The surface covered by the binder was formed mostly by helices, with a few loop residues alongside, and mixed charged side chains with hydrophobic ones. It belonged to an antibiotic biosynthesis monooxygenase from Gammaproteobacteria, and the binder was a 122-residue nanobody.

Target sequence: MITRIRQGRTRPGQAGEYEPLLLEHVFPEIAARALSGWLGYELLRRERSHEVEFVTIMHFDDQAALHTFDHLDGSAEGVPPEARTLLAHFDSLSSHYRTVAVRAGGHTT

Starting nanobody: QWQLVESGGGLVQAGGSLRLSCTASGFLLSKYANGWYRQTAGNEREWVAAIYITGYTAYADSVKGRFTISRDNAKNTVYLQMNSLKPEDTAVYYCAASQSFYIRSPNGYQYWGQGTPVTVSS

In silico complex, binder last:
Amino acid sequence: MITRIRQGRTRPGQAGEYEPLLLEHVFPEIAARALSGWLGYELLRRERSHEVEFVTIMHFDDQAALHTFDHLDGSAEGVPPEARTLLAHFDSLSSHYRTVAVRAGGHTT
Amino acid sequence: QWQLVESGGGLVQAGGSLRLSCTASGFLLSKYANGWYRQTAGNEREWVAAIYITGYTAYADSVKGRFTISRDNAKNTVYLQMNSLKPEDTAVYYCAASQSFYIRSPNGYQYWGQGTPVTVSS
């Protein structure tokens, strides 16, 4: 499994538009492609002194699945145009990790 | 064999309306974002409008409020309703399809139609 991570920080006052744009447009559009080996996403939010930080995390079966996604949208521009206009900063390149372990939390004994 | 075929172009007076259609064969248009582009002689293709797989729409500032993109998945067809036409809208209009978010760049499209000419007379 491969994990793809990208960070961005919104322009002042834009987090309220940015978050629903990702949840209601960007990620539903990616899911609707039905790309083989795309396993889903996580979206993280953190308030900071002068900005709101978002981390997008996507999961892929393998390198081939990641390559297929990156060929479509993984260029140096990396961020959908509608989302890019709301960001003050974003990673120019995504970070890619081989997922070594995932474990669901246990119940009490 | 895939194909995109535009229709509905023609000659219209300024202030008039046209409805362009683009029908796909050989693939399901509902699995792609679809865009309309236009081109005048000697210039690059200019993005006009797009409809995403989920139905989300976007428009160039120059056509916002005058043009409406829509899609009929049962007919495998996308439409561009062009109202309040101006002489500046005169161009060859192209339909295109992509699975990329780079729908505002002509280099990001997998499929192109042959174009339908639109002339707006003053």

All structures were modelled and all binding effects predicted from them, with nothing measured. Numbering runs sequentially along each chain and follows no antibody scheme. Each design was made from the template, meaning the best design up to that point.

## Design 1: Thr54Ser, Phe101Leu, Tyr102Phe

For the variant with Thr54Ser in CDR2 and Phe101Leu and Tyr102Phe in CDR3, the predicted strength of binding shrank. Neither it nor the starting nanobody could be placed reliably on the target, so contacts offered no explanation. The start remained the template.

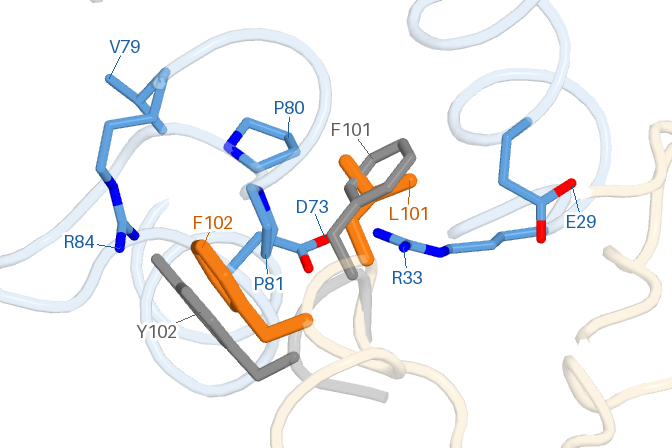
Phe101Leu and Tyr102Phe near target Glu29, Arg33 and Pro80, with old side chains gray, new ones orange and target residues blue. Dashes in these pictures mark polar contacts in a single prediction; the text goes by what most predictions agree on, which may be fewer bonds.

## Design 2: Ile53Val

The computed change in binding for Ile53Val was negligible. Trimming one carbon from this CDR2 side chain left the binding mode uncertain, and the template stayed as it was.

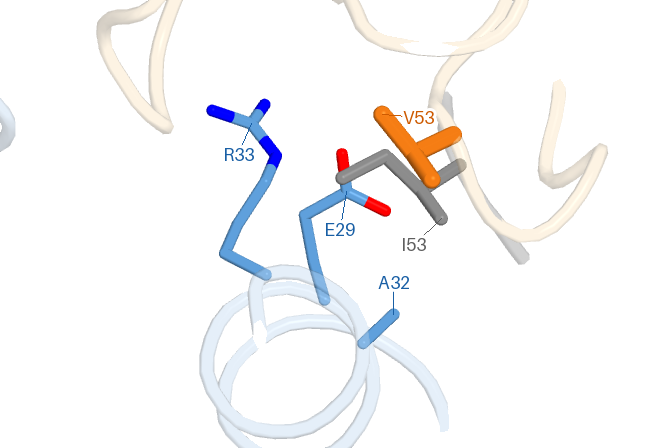
Ile53Val beside target Glu29, Ala32 and Arg33.

## Design 3: Tyr52Ser, Tyr102Asp, Arg104Thr

Here Tyr52Ser in CDR2, with Tyr102Asp and Arg104Thr in CDR3, lowered predicted binding. Two aromatic rings were lost and the charge became more negative, but no dependable model showed which mattered. None was kept.

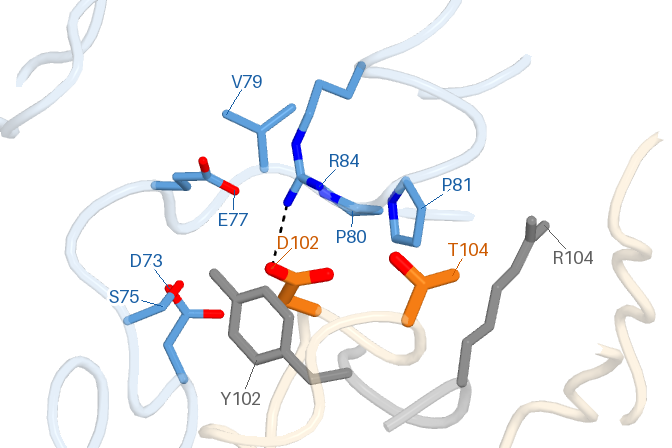
Tyr102Asp and Arg104Thr near target Asp73, Glu77 and Arg84.

## Design 4: Gln99Arg, Ser100Thr, Tyr102Phe

With Gln99Arg, Ser100Thr and Tyr102Phe applied to CDR3, binding was expected to go down. The nanobody's placement was still unresolved, leaving the cause unknown, and the set was dropped.

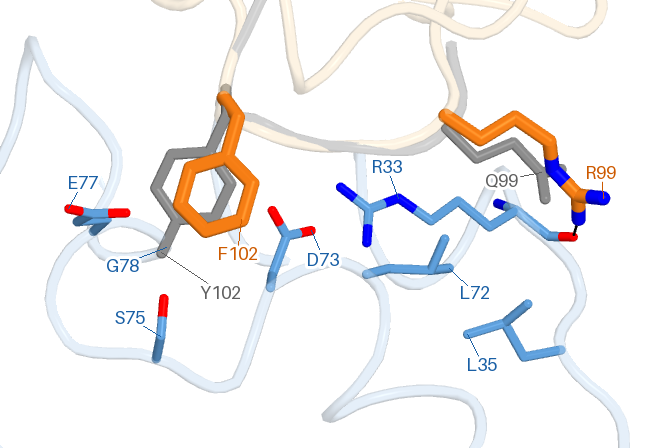
Tyr102Phe and Gln99Arg near target Arg33, Leu72 and Asp73.

## Design 5: Ile53Val, Tyr102Phe

For the variant pairing Ile53Val with Tyr102Phe, predicted binding grew stronger, and a credible complex emerged. Binder Val53 lay against target Glu29 and Arg33, its backbone hydrogen-bonded to Glu29. Binder Phe102 settled among target His25, Val26, Glu29, Ile30 and Pro80.

Since Ile53Val alone had been neutral, losing the tyrosine hydroxyl appeared decisive in this background, perhaps because the ring's neighbors were largely nonpolar. Phe102 had not been enough in designs 1 and 4, however. The pair became the template.

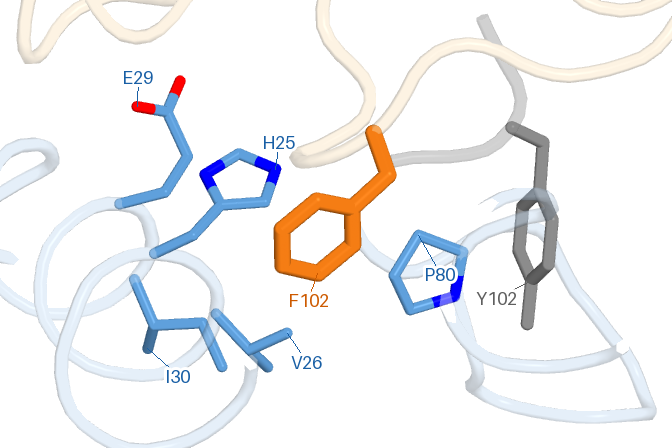
Tyr102Phe among target His25, Val26, Ile30 and Pro80, with the old binder laid onto the new pose.

## Design 6: Tyr52Lys, Phe101Gly, Arg104Asp

The predicted effect of Tyr52Lys, Phe101Gly and Arg104Asp was a large decrease in binding. In the template, Tyr52 had rested on target His25 and Glu29 and hydrogen-bonded to Glu82. Binder Phe101 had filled the space among target Ile30, Arg33, Leu35, Phe69, Leu72 and Asp73, while Arg104 touched target Ser75. The variant had no reliable placement, plausibly because so much packing was removed, and was discarded.

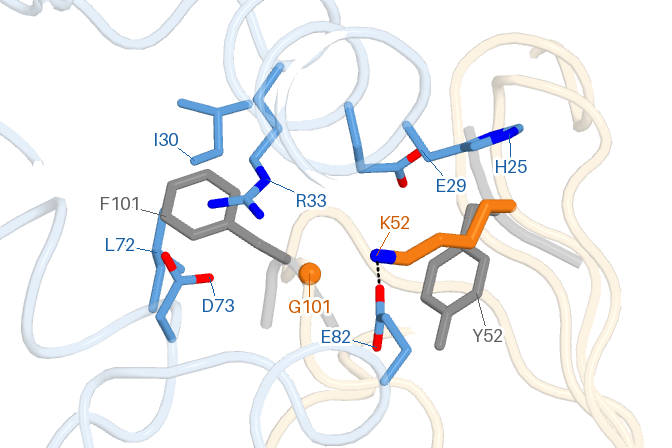
Phe101Gly and Tyr52Lys with target His25, Ile30, Leu72 and Glu82.

## Design 7: Thr54Lys, Phe101Val

Thr54Lys with Phe101Val sharply lowered modelled binding and left the complex uncertain. Binder Thr54 had sat against target Pro28 and Glu29, bonding to the glutamate through both backbone and hydroxyl. Lysine lacked that hydroxyl, and valine may have been too short to replace the ring at 101. Neither was retained.

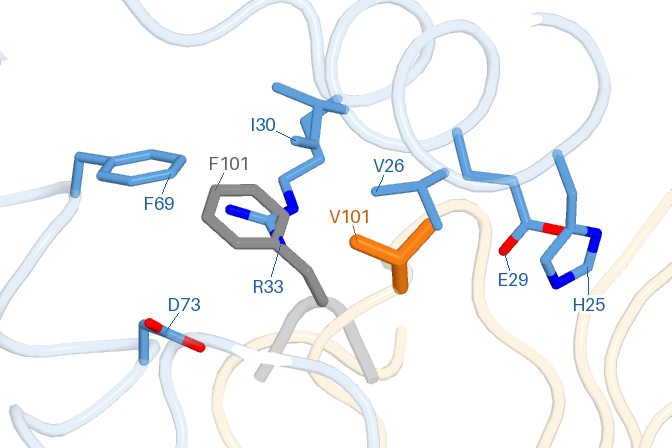
Phe101Val near target Ile30, Arg33, Phe69 and Asp73.

## Design 8: Val53Glu, Ala58His

With Val53Glu and Ala58His in CDR2, binding was expected to fall steeply, and no trustworthy complex formed. A glutamate at 53 could have been repelled by target Glu29, while histidine may have crowded target Glu82, which the small Ala58 had touched. The template was unchanged.

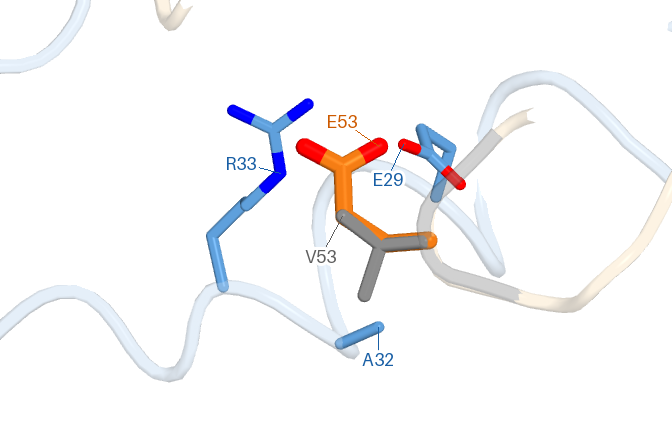
Val53Glu near target Glu29, Ala32 and Arg33, with the variant laid onto the earlier pose.

## Design 9: Thr54Trp, Ser100Asp

For the Thr54Trp and Ser100Asp variant, predicted binding shrank greatly and the placement became doubtful. Tryptophan could not reproduce the threonine hydroxyl's bond to target Glu29. Binder Ser100 had hydrogen-bonded to the backbone of target Leu72, a role that a charged aspartate probably filled poorly. Both were dropped.

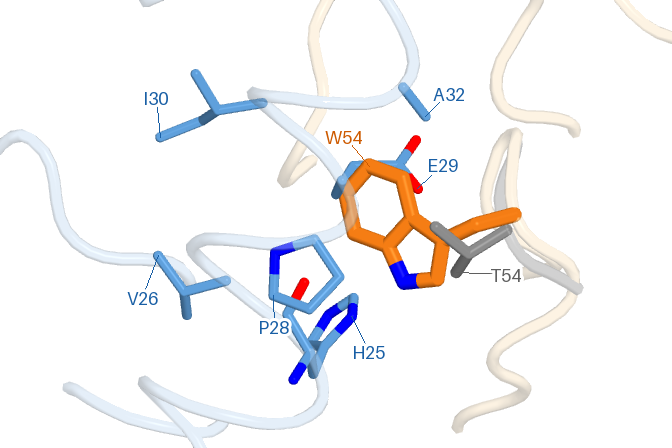
Thr54Trp near target Pro28, Glu29 and Ala32, with the variant laid onto the earlier pose.

## Design 10: Val53Ile, Tyr56Ala

The computed change for Val53Ile with Tyr56Ala was a large loss of binding, with no settled complex. Alanine removed the CDR2 ring that had leaned on target His25, and isoleucine restored bulk beside target Glu29 and Arg33. Either could have contributed, and neither went forward.

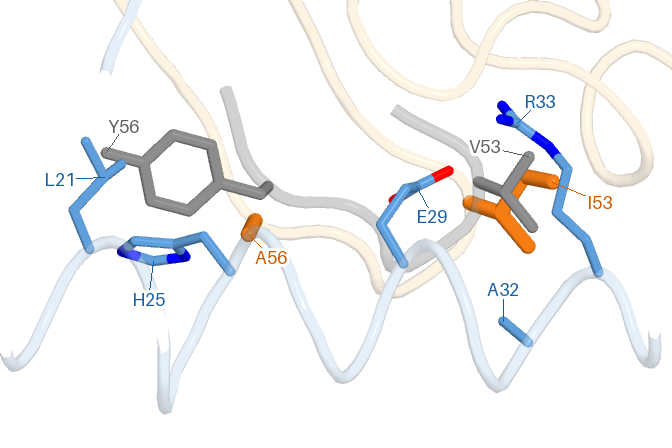
Val53Ile and Tyr56Ala with target Leu21, His25, Glu29 and Arg33.

## Design 11: Ile103Gly

Here Ile103Gly in CDR3 raised predicted binding. The isoleucine had only grazed target Pro81, and glycine made similarly faint contact with target Asp73, Gly74 and Ser75. The clearer difference was next door, where binder Arg104 gained packing and a salt bridge with target Glu82. Glycine's flexibility may have let the loop bring those charges together. It joined the template.

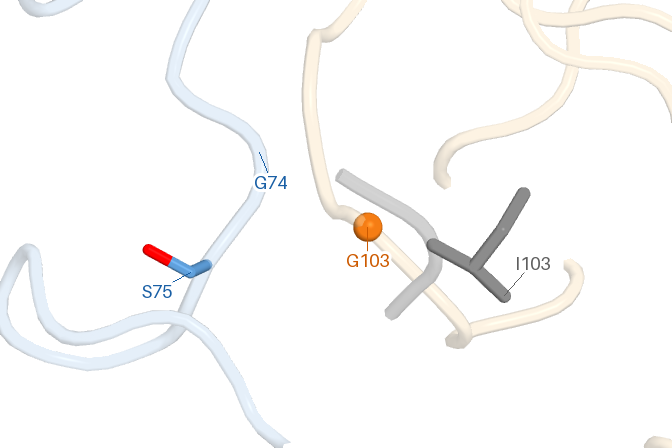
Ile103Gly beside target Gly74 and Ser75.

## Design 12: Ala58Ser, Phe101Leu

With Ala58Ser and Phe101Leu applied, binding was expected to go up. Binder Ser58 turned a marginal contact with target Glu82 into packing and a hydrogen bond, although binder Arg104 lost its packing there. Leu101 kept most of the phenylalanine's neighbors, giving up target Leu35 but adding a backbone hydrogen bond to target Asp73. Both were carried forward, with their separate contributions unknown.

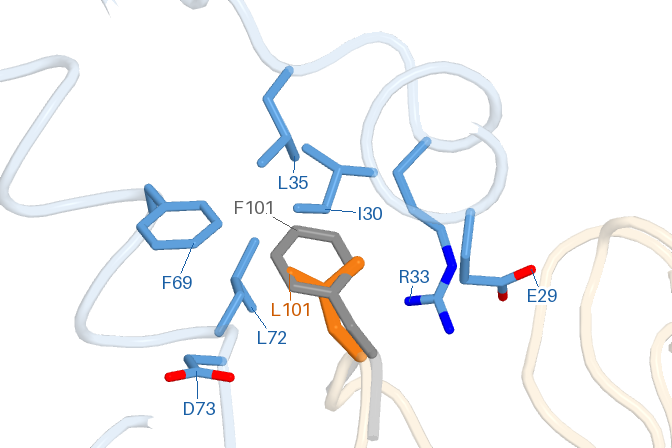
Phe101Leu among target Ile30, Arg33, Leu35, Phe69, Leu72 and Asp73.

## Design 13: Lys31Gly, Thr54Ser

For the variant with Lys31Gly in CDR1 and Thr54Ser in CDR2, predicted binding weakened. Binder position 31 only brushed target Arg33 before and after, Ser54 preserved the threonine's contacts, and Phe102 gained contact with target His25. These contacts did not explain the loss. The pair was set aside.

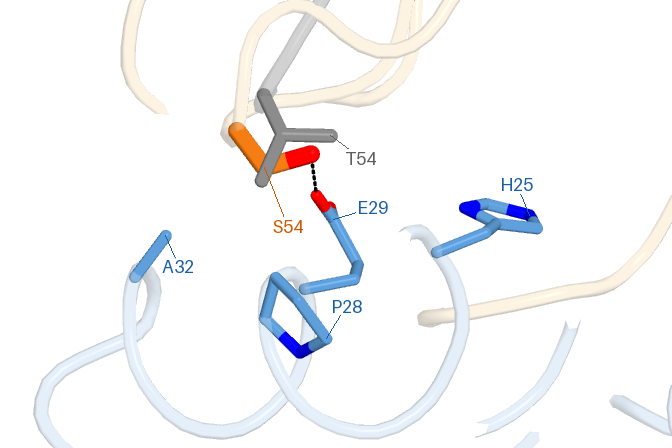
Thr54Ser beside target Pro28 and Glu29.

## Design 14: Thr54Ser, Ser100Leu, Gly108Asp

The predicted change in binding for Thr54Ser, Ser100Leu and Gly108Asp was an increase. Binder Leu100 kept the backbone bond to target Arg33 and added packing against target Leu72 and Gly74. Ser54 held both hydrogen bonds to target Glu29 but no longer packed against it, and Asp108 in CDR3 just reached target Gly74.

Nearby, binder Leu101 gained contact with target Glu29 while losing its backbone bond to Asp73, and binder Phe102 picked up target His25 and Ser75. The added hydrophobic contact at 100 was a plausible cause, though it was never tested alone. All three entered the template.

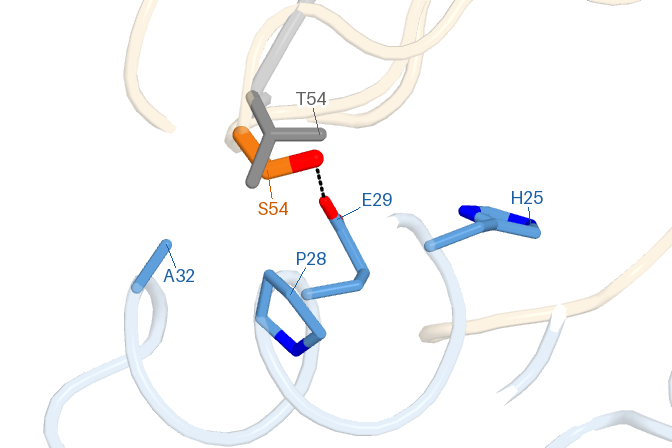
Thr54Ser with target His25, Pro28, Glu29 and Ala32.

## Design 15: Ser54Met

Here Ser54Met greatly lowered predicted binding and left no dependable placement. Methionine removed the hydroxyl that had bonded to target Glu29 and put a longer chain beside target Pro28. As a lone substitution, it gave the clearest suggestion that this position needed a small hydrogen-bond donor. Serine stayed.

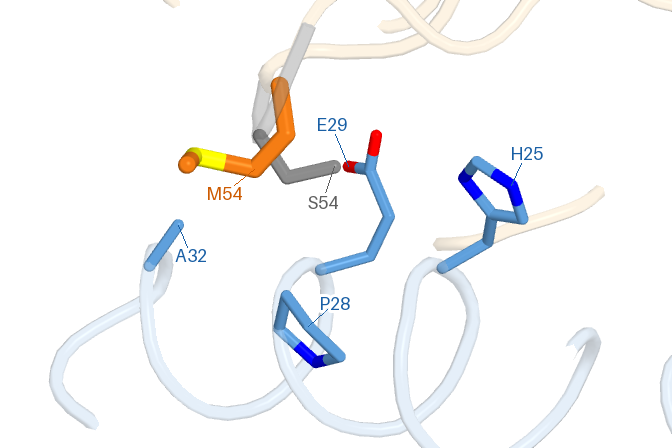
Ser54Met near target Pro28 and Glu29.

## Design 16: Ser54Arg, Ser58Asn, Asp108Leu

With Ser54Arg, Ser58Asn and Asp108Leu, binding was expected to drop heavily, and the complex became uncertain. The two serines had bonded to target Glu29 and Glu82 respectively, whereas Asp108 had made little contact. Arginine's charge complemented the glutamate, but its size probably did not suit the site. The template stood.

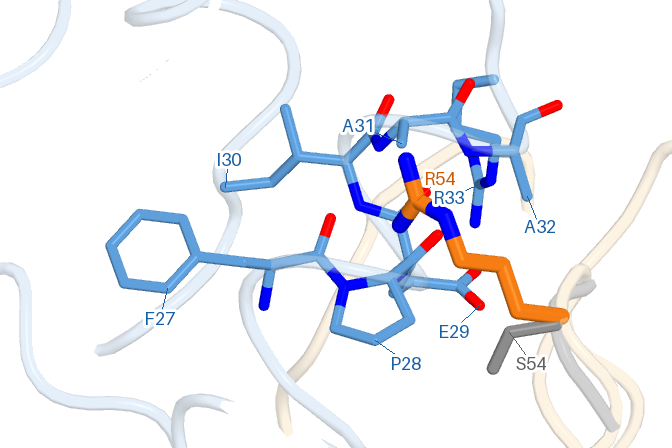
Ser54Arg near target Pro28, Glu29 and Ala32, with the variant laid onto the earlier pose.

## Design 17: Tyr56Phe, Leu101Asp

For the Tyr56Phe and Leu101Asp variant, modelled binding shrank markedly, and its placement was unreliable. Phenylalanine retained the ring that had met target Leu21 and His25. Aspartate seemed the likelier problem, bringing a charge toward target Ile30, Phe69 and Leu72, close to the acidic Glu29 and Asp73. The effects were not separated, and both substitutions were dropped.

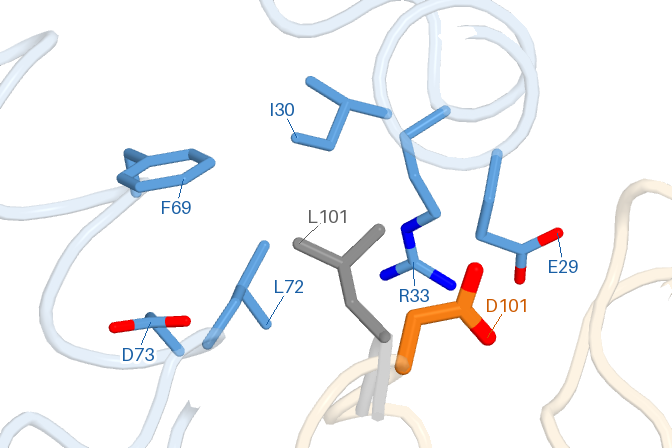
Leu101Asp among target Glu29, Ile30, Phe69, Leu72 and Asp73.

## Design 18: Tyr56Gln

The computed effect of Tyr56Gln was a large decrease in binding. Glutamine still touched target His25 and added a hydrogen bond to the backbone of target Glu24, but lost Leu21. Binder Tyr52 and Ser58 also stopped packing against target Glu82, and packing with target Glu29 shifted from binder Leu101 to Ser54. The new bond apparently could not replace the broad aromatic surface, so tyrosine was kept.

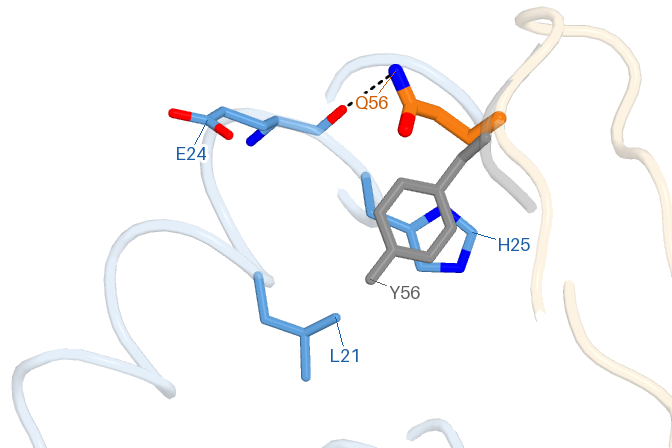
Tyr56Gln beside target Leu21, Glu24 and His25.

## The resulting nanobody and the target's preferences

Design 14 was the best overall, with a confidently modelled interface and far better predicted binding than the start. It carried Ile53Val, Thr54Ser, Ala58Ser, Ser100Leu, Phe101Leu, Tyr102Phe, Ile103Gly and Gly108Asp.

Final nanobody: QWQLVESGGGLVQAGGSLRLSCTASGFLLSKYANGWYRQTAGNEREWVAAIYVSGYTSYADSVKGRFTISRDNAKNTVYLQMNSLKPEDTAVYYCAASQLLFGRSPNDYQYWGQGTPVTVSS

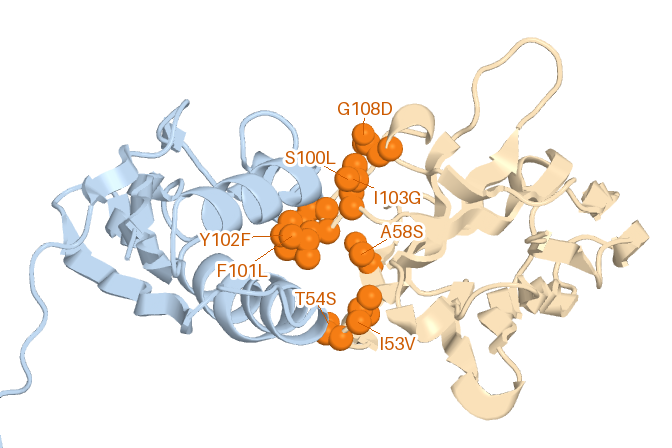
The whole final complex, with the target pale blue, the binder pale orange and side chains that differ from the start as orange spheres.

In CDR3, the predictions favored a hydrophobic run: Leu100 against target Leu72, Leu101 among target Ile30, Phe69 and Leu72, and Phe102 against target Val26 and Pro80. Backbone hydrogen bonds tied this loop to target Arg33, Leu72 and Asp73. Glycine was preferred to isoleucine at 103, followed by an arginine paired with target Glu82.

In CDR2, they favored a compact valine at 53 and small hydroxyl side chains at 54 and 58, facing target Glu29 and Glu82 respectively. Tyrosines at 52 and 56 covered target His25, with the first also bonding to Glu82 and the second reaching Leu21.

The clearest things to avoid were a long or bulky side chain at binder position 54 and loss of the ring at 56. Acidic residues at 53, 100 or 101, and glycine or valine at 101, also appeared in designs with much weaker predicted binding, though always alongside other substitutions.